# Fitting a helical minibinder to an FBD domain-containing protein

The target is an FBD domain-containing protein from the 50 kb inversion clade of legumes, and the sequence here may be just one domain of it.

Target sequence: MKEFTYCGDGISQAIILSDKSSAHNASANIILRSHGFGMSIVQETRSCVCLLLKQFSQVKCIKFNGSEVLTQPNVAVLPNYAMLSHLELGYVSVKVLLGLLKKTPVLHTLIFQGILKFDQELLNSASVPDCLTSTLQVVKFGNVDGSDHELFLAKFFMENGKVLERMSFSVISWYDEELIEEFKEKLYSFKKGVSFAILEFRY

The site combines helices with several loops and offers aromatic, aliphatic and charged side chains. The binder is a helical miniprotein of 76 residues.

Starting binder: PSLVEIAFILESLYEMESYWRDKLERFIKYMKRRGASEGVIESDERELQFLENTLKSIERQLEIINEEYEEVKARQ

This is the structural model for those sequences.
């Protein structure tokens, strides 16, 4: 069982895996470091990352720290990840996240470091990805500070996650105690009659 | 790159910079409540102003791109 690992400031050249290497990888781990991105560097890295991700359609696990470079059109052209059960992301927009969830029909575990600000209306009009009703059991939020869009997304997972067993929130170390308590109160109030998932808060 | 591609990139950058602006605002508030040193707060507040100026610049660029796109579309 093999893992592909890439770590760099960006990707400036296409990475093409051999057919033999692609077939043998069970997981992919891609780490892009934040570094002064110009528009052309971001676009080049985005293109190369998309090309690289397309080659992992058969893996069970993807970890992608640097997912903020993706846009919704990039995700739309990705293949179906028919075997992907574990997805870890960095910072991600809700449009990209929903697009990835639609490409991962058997996803069991979703982890992200942060969710970018979004208009709540995006979730109201969104079609529900298949994995939420069938396989998604664990969702982990990183760097939680109690913002409204974190709450909106958590409510979306509780409302639509028919097999959701656990939703974990890793609270940011410099949190506002009052805001986090309000966040927790709103979540537990919403959870009543909606979801049986266990809510966990990690400090 | 096309106007549409540039707009997607700018929107992505706006979402990311807005996220960090909001996080930095909360961090500064936290530091003030904990009595952080004057020098640390000044540096963070300067970074906050830089982020706000960056967001305004991206908004202006998006307005320009959207106007250009509508002009091109209207000619077709």
């Amino acid at each position: 069982m093999k893992e592909f690992t890439y770590c760099g400031d960006g990707i400036s050249q296409a990475i093409i895996l051999s057919d033999k290497s692609s077939a043998h990888n069970a997981s992919a781990n891609i780490i892009l470091r934040s570094h002064g991105f110009g528009m052309s560097i971001v676009q080049e890295t985005r293109s190369c990352v998309c090309l690289l991700l397309k080659q992992f359609s058969q893996v069970k696990c993807i970890k992608f720290n640097g997912s903020e470079v993706l846009t919704q059109p990039n995700v739309a052209v990705l293949p179906n990840y028919a075997m992907l059960s574990h997805l870890e992301l960095g910072y991600v927009s809700v449009k990209v996240l929903l697009g990835l969830l639609k490409k991962t029909p058997v996803l069991h575990t979703l982890i992200f470091q942060g969710i970018l600000k979004f208009d709540q209306e995006l979730l109201n009009s969104a079609s529900v990805p298949d994995c939420l009703t069938s396989t998604l059991q664990v969702v982990k939020f990183g760097n939680v500070d109690g913002s409204d869009h974190e709450l909106f997304l958590a409510k979306f997972f509780m409302e639509n996650g028919k097999v959701l067993e656990r939703m974990s929130f890793s609270v940011i170390s410099w949190y506002d105690e009052e805001l986090i308590e309000e966040f927790k109160e709103k979540l537990y109030s919403f959870k009543k009659g909606v979801s049986f998932a266990i809510l966990e808060f990690r400090y | 790159p096309s106007l549409v591609e540039i707009a997607f990139i700018l929107e992505s950058l706006y979402e990311m910079e807005s996220y960090w602006r909001d996080k930095l605002e909360r961090f500064i508030k936290y530091m003030k409540r904990r009595g952080a040193s004057e020098g640390v707060i000044e540096s963070d507040e300067r970074e906050l102003q830089f982020l706000e100026n960056t967001l305004k610049s991206i908004e202006r660029q998006l307005e320009i791109i959207n106007e250009e796109y509508e002009e091109v579309k209207a000619r077709q």

All structures and binding outcomes here are computational estimates, and none has been measured. Each mutant is built from and compared with the parent sequence, meaning the best design so far. Swaps are always in the binder, and target residues are labelled as such.

## 1. Arg26→Lys and Tyr30→Trp

Arg26→Lys with Tyr30→Trp is predicted to enhance affinity over the starting binder. Lys26 keeps the salt bridge to target Asp145 but gives up a hydrogen bond to its backbone and contact with target Ser147. Trp30, like the tyrosine, lies against target Trp174. Its larger ring may cover that surface better, though neither swap is tested alone. This mutant becomes the parent sequence.

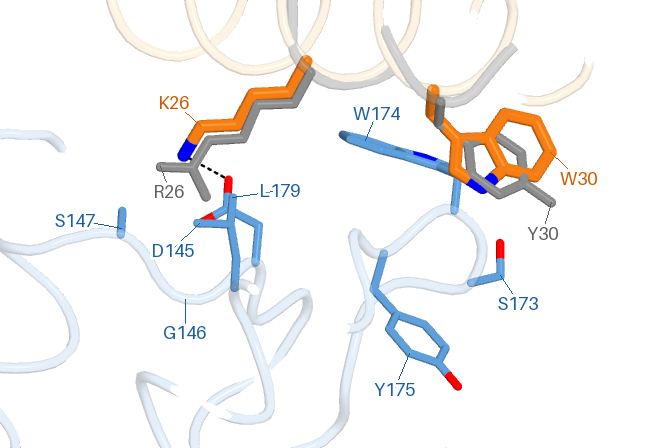
Arg26→Lys and Tyr30→Trp near target Asp145 and Trp174, with old side chains gray, new ones orange and target residues blue. Throughout, dashed lines are the polar contacts of just the one model drawn; a bond that most other predictions lack is treated as absent in the text.

## 2. Met16→Leu and Lys26→Arg

As I read the prediction, Met16→Leu with Lys26→Arg is a non-event for binding. Leu16 still meets target Glu68 but no longer reaches target Tyr91 or Leu116, while Arg26 regains the backbone hydrogen bond to target Asp145. The effects may cancel, or both may be small. The parent sequence stays.

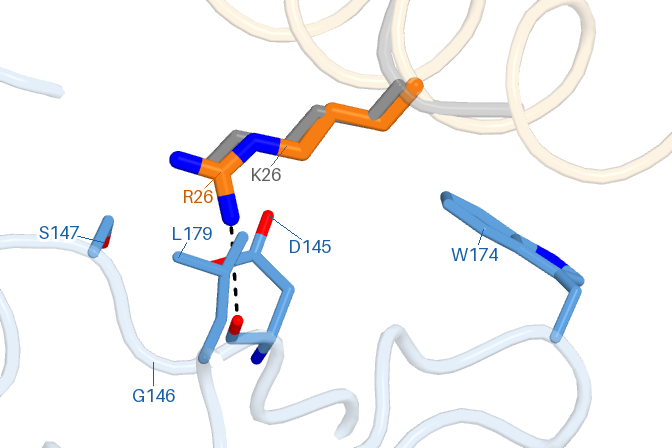
Lys26→Arg beside target Asp145, Ser147 and Trp174.

## 3. Leu13→Phe and Lys26→Glu

The computed binding verdict on Leu13→Phe with Lys26→Glu: much worse, with no reliable placement on the target. Leu13 had rested on target Phe37, and Lys26 had paired with target Asp145. Glutamate would probably repel that aspartate, although the bulkier phenylalanine could also contribute. Both swaps are dropped.

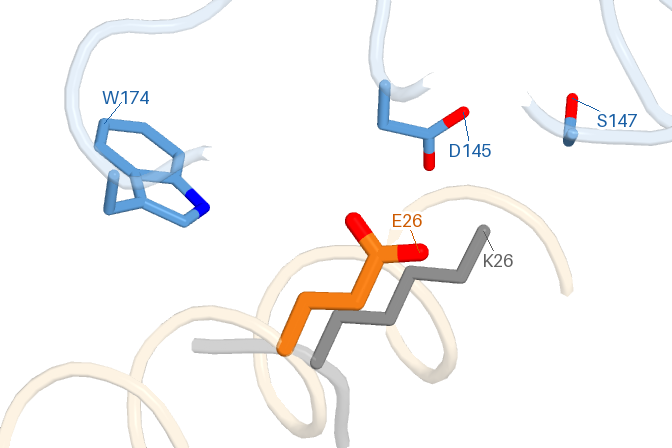
Lys26→Glu with target Asp145, Ser147 and Trp174.

## 4. Phe8→Tyr

Benchmarked against the parent sequence, Phe8→Tyr ranks about equally for predicted binding. Either ring sits against target Pro73, so the added hydroxyl seems to offer little here. The parent sequence keeps phenylalanine.

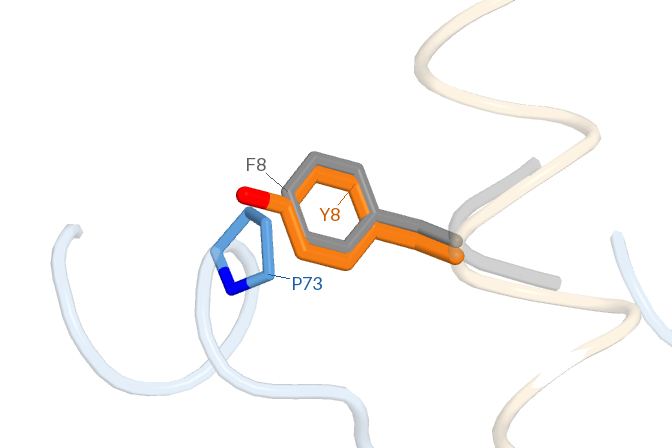
Phe8→Tyr next to target Pro73.

## 5. Glu15→Asp and Lys23→Glu

Glu15→Asp with Lys23→Glu is predicted to reduce affinity sharply, and no dependable complex emerges. Glu15 only grazed target Ser93 and Leu116. Lys23 did much more, forming a salt bridge to target Asp145, hydrogen-bonding to the backbone of target Asn143 and lying along target Ile172 and Trp174. Reversing its charge is therefore the likelier cause. Neither swap is kept.

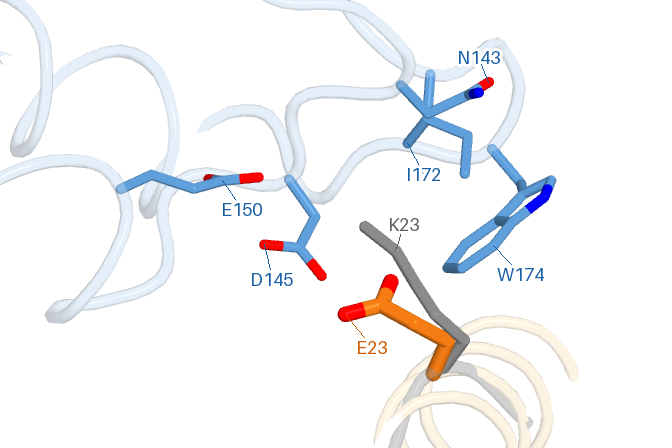
Lys23→Glu, overlaid on the parent's pose, among target Asn143, Asp145, Ile172 and Trp174.

## 6. Lys26→Val and Phe27→Ser

To my eye, Lys26→Val with Phe27→Ser is a heavy loss for predicted binding, leaving the binder's position uncertain. Both original residues touched target Trp174, and Lys26 also paired with target Asp145. Valine has no charge and serine has no ring, so two kinds of interaction probably vanish together. The parent sequence stands.

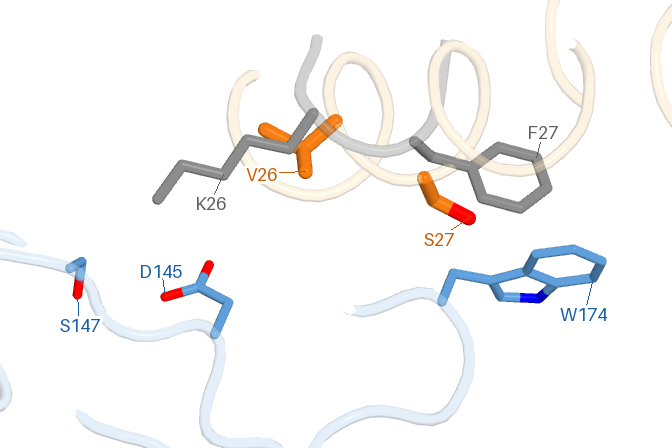
Lys26→Val and Phe27→Ser with target Asp145 and Trp174.

## 7. Pro1→Ala, Leu13→Pro and Glu15→Phe

For Pro1→Ala, Leu13→Pro and Glu15→Phe, the modelled binding verdict is far worse. Position 1 makes no lasting contact either way. Phe15 settles against target Leu116, but position 13 loses target Phe37 and Lys26 loses target Trp174. Proline lacks the backbone amide hydrogen that a helix relies on, so Pro13 plausibly distorts the first helix. The mutant is set aside.

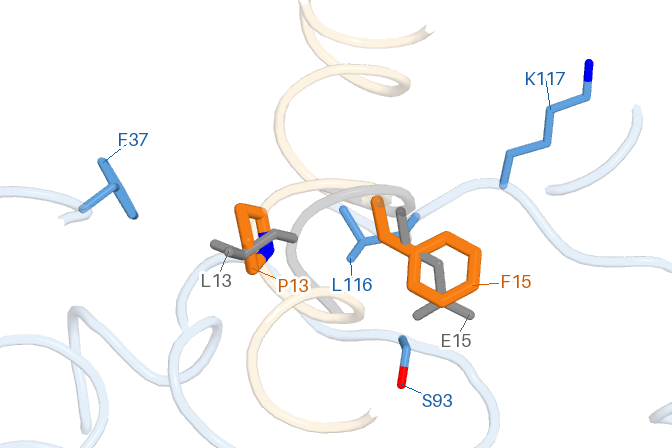
Glu15→Phe and Leu13→Pro with target Phe37 and Leu116.

## 8. Lys26→Arg, Trp30→Arg and Arg33→Glu

Set against the parent sequence, the Lys26→Arg, Trp30→Arg and Arg33→Glu mutant ranks lower for predicted binding. Arg26 still pairs with target Asp145. Arg30 leaves target Trp174 for salt bridges with target Asp176 and Glu182, while Glu33 loses hold of that Asp176. The binder shifts, parting Phe8 from target Pro73. The new charge pairs apparently cannot repay these losses, and nothing carries forward.

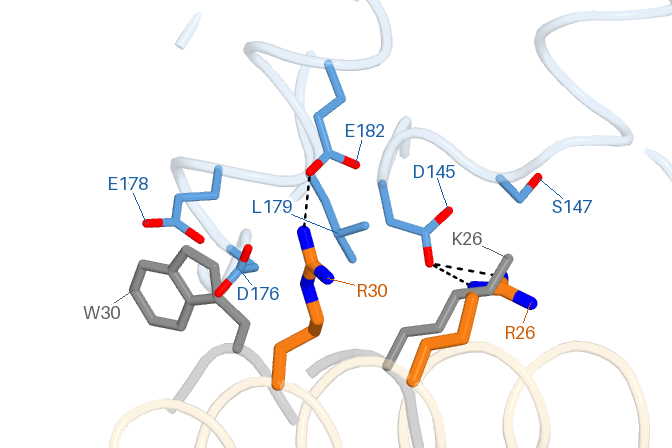
Lys26→Arg and Trp30→Arg near target Asp145, Asp176 and Glu182, with the parent overlaid on the new pose.

## 9. Phe8→Tyr, Ser12→Leu and Ser57→Asn

Together, Phe8→Tyr, Ser12→Leu and Ser57→Asn are predicted to enhance affinity. Tyr8 contacts target Thr71 as well as Pro73. Leu12 brushes more of the target than serine did, adding target Val69 and Leu116, while Asn57 has no consistent partner in this model. Elsewhere, binder Asp22 gains a salt bridge to target Lys117. Since Phe8→Tyr alone was neutral, the gain probably involves the other swaps or the combination. All three enter the parent sequence.

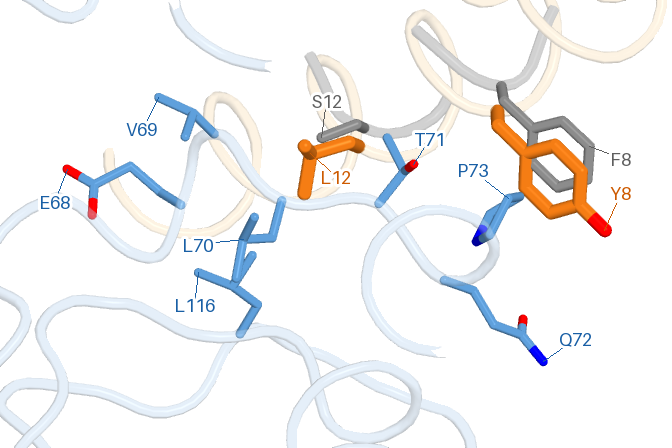
Ser12→Leu and Phe8→Tyr along target Glu68 to Pro73 and Leu116.

## 10. Glu15→Leu

The way I see it, Glu15→Leu is a gain for predicted binding. Both side chains lie against target Leu116, but leucine is presumably the better match for a nonpolar neighbor. Farther away, binder Glu47 gains packing and a hydrogen bond with target Trp174, while binder Asp22 leaves target Lys117 and approaches the like charge of target Asp145. The effect may thus be more than local. Leu15 joins the parent sequence.

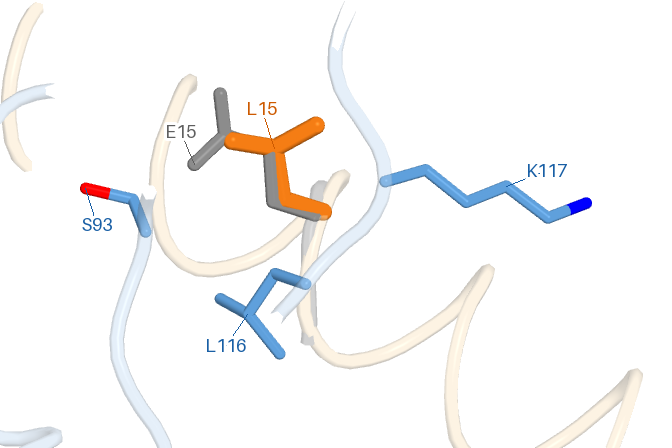
Glu15→Leu beside target Ser93, Leu116 and Lys117.

## 11. Trp20→Pro and Glu47→Tyr

The predicted verdict on Trp20→Pro with Glu47→Tyr: binding is greatly worsened, with no trustworthy docked structure. Trp20 had leaned on target Tyr91, and Glu47 had hydrogen-bonded to target Trp174. A mid-helix proline is again a natural suspect, but tyrosine might also crowd the interface. Both are discarded.

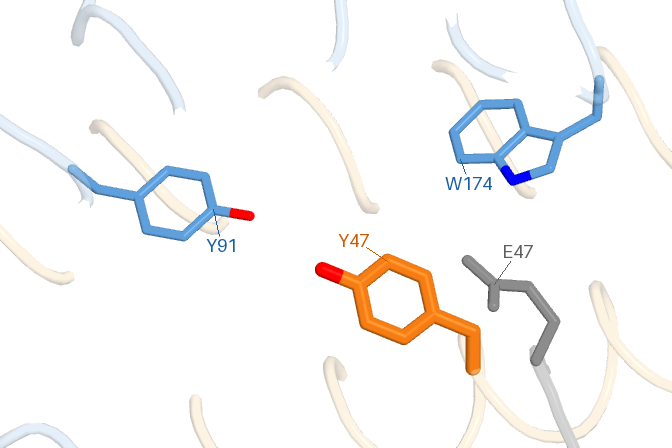
Glu47→Tyr, overlaid on the parent's pose, with target Tyr91 and Trp174.

## 12. Phe27→Tyr and Arg33→Lys

Compared with the parent sequence, Phe27→Tyr with Arg33→Lys ranks lower for computed binding. Tyr27 stays on target Trp174, but binder Glu47 loses its hydrogen bond there. The shorter Lys33 only skims target Asp176, where arginine made a salt bridge. Either lost bond could explain the decline, and the parent sequence is unchanged.

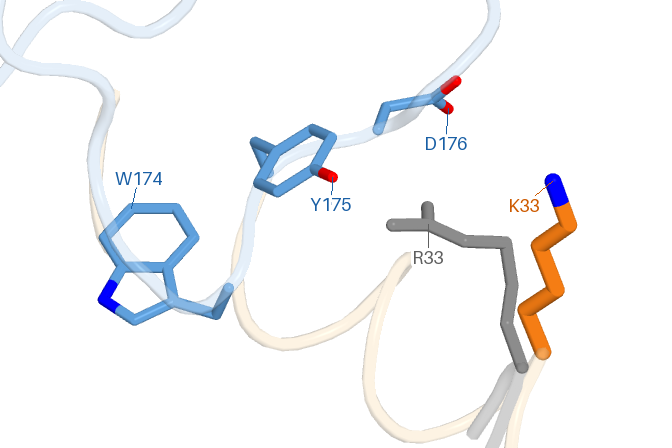
Arg33→Lys near target Trp174, Tyr175 and Asp176.

## 13. Phe27→Val

Phe27→Val alone is expected to reduce affinity severely, and the binder can no longer be placed with confidence. Phenylalanine had pressed against target Trp174. Valine is hydrophobic too, but it is probably too short to fill that space, and it is less comfortable in a helix. Phe27 stays.

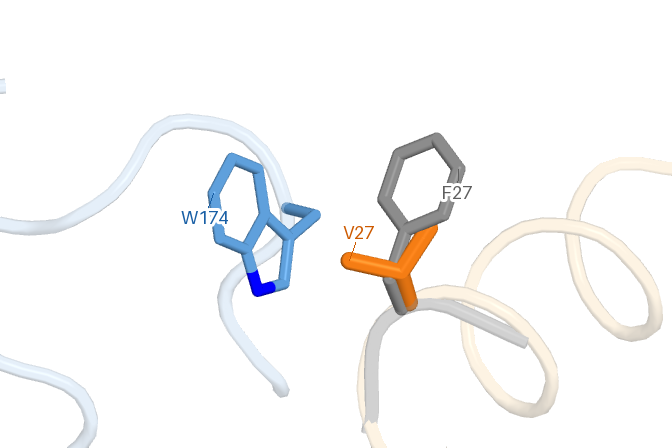
Phe27→Val with target Trp174.

## 14. Trp20→Phe, Gln61→Ala and Glu68→Lys

I read the binder swaps Trp20→Phe, Gln61→Ala and Glu68→Lys as making little difference to predicted binding. Phe20 preserves the contact with target Tyr91. Ala61 loses target Phe37, which binder Met16 now touches, and Lys68 loses the hydrogen bond to target Gln43. These two second-helix contacts seem dispensable in this combination. The parent sequence is retained.

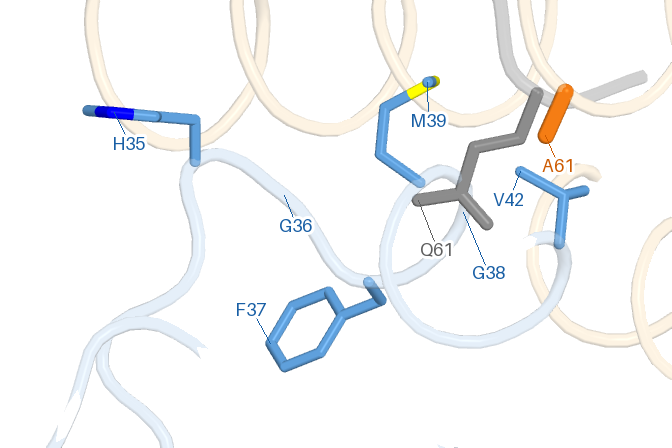
Gln61→Ala near target Phe37, Met39 and Val42.

## 15. Tyr8→Leu, Tyr19→Leu and Leu51→Met

On Tyr8→Leu, Tyr19→Leu and Leu51→Met, the computed binding verdict is much worse. Leu8 keeps target Pro73 but loses target Thr71 and Gln72. Leu19 keeps target Tyr91 and Leu116 but loses target Ile115, and Met51 gives up a faint touch on target Trp174. The binder shifts, and its Glu11 no longer pairs with target Lys95. The broad tyrosine rings may help seat the helix. None of these swaps is adopted.

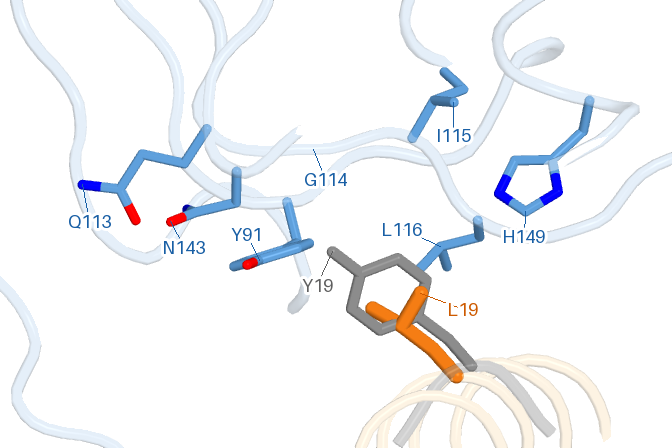
Tyr19→Leu among target Tyr91, Ile115 and Leu116.

## 16. Glu11→Leu

Benchmarked against the parent sequence, Glu11→Leu ranks far lower for predicted binding. The salt bridge to target Lys95 disappears, and leucine finds no stable partner. Binder Ile6 and Ile9 gain contact with target Met39, but Tyr8 loses target Thr71 and Gln72, and Tyr19 loses target Ile115. The same substitution helped at position 15, probably because that position faces a leucine and this one faces a lysine. Glu11 stays.

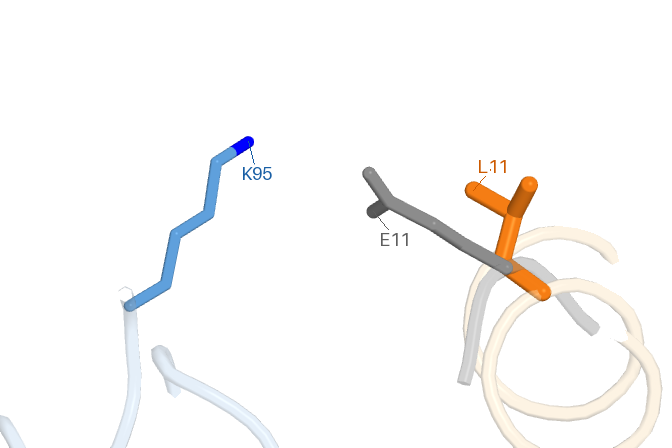
Glu11→Leu with target Lys95.

## What this target wants

The best design overall is mutant 10, carrying Phe8→Tyr, Ser12→Leu, Glu15→Leu, Arg26→Lys, Tyr30→Trp and Ser57→Asn. It ranks far above the start for predicted binding, and its interface is modelled with confidence.

Final binder: PSLVEIAYILELLYLMESYWRDKLEKFIKWMKRRGASEGVIESDERELQFLENTLKNIERQLEIINEEYEEVKARQ

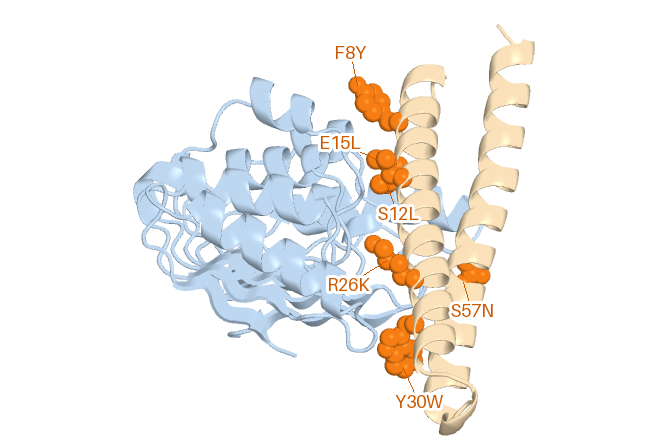
The final complex, with the target pale blue, the binder pale orange and side chains that differ from the start as orange spheres.

The predictions favor an interface carried mainly by the binder's first helix. Near its beginning, they favor an aromatic ring at position 8 on target Pro73, glutamate at 11 for target Lys95, and leucine at 15 on target Leu116. In the middle, rings at 19 and 20 suit target Tyr91. Farther along, they favor Phe27 and Trp30 around target Trp174, positive charges at 23 and 26 for target Asp145, and arginine at 33 for target Asp176.

The preferences at 11, 15 and 27 are clearest because single swaps isolate them, while the rest are inferred largely from combinations. The predictions argue against proline within the first helix, acidic residues facing the target's aspartates, loss of the charge at 11, and smaller nonaromatic side chains in place of the interface rings.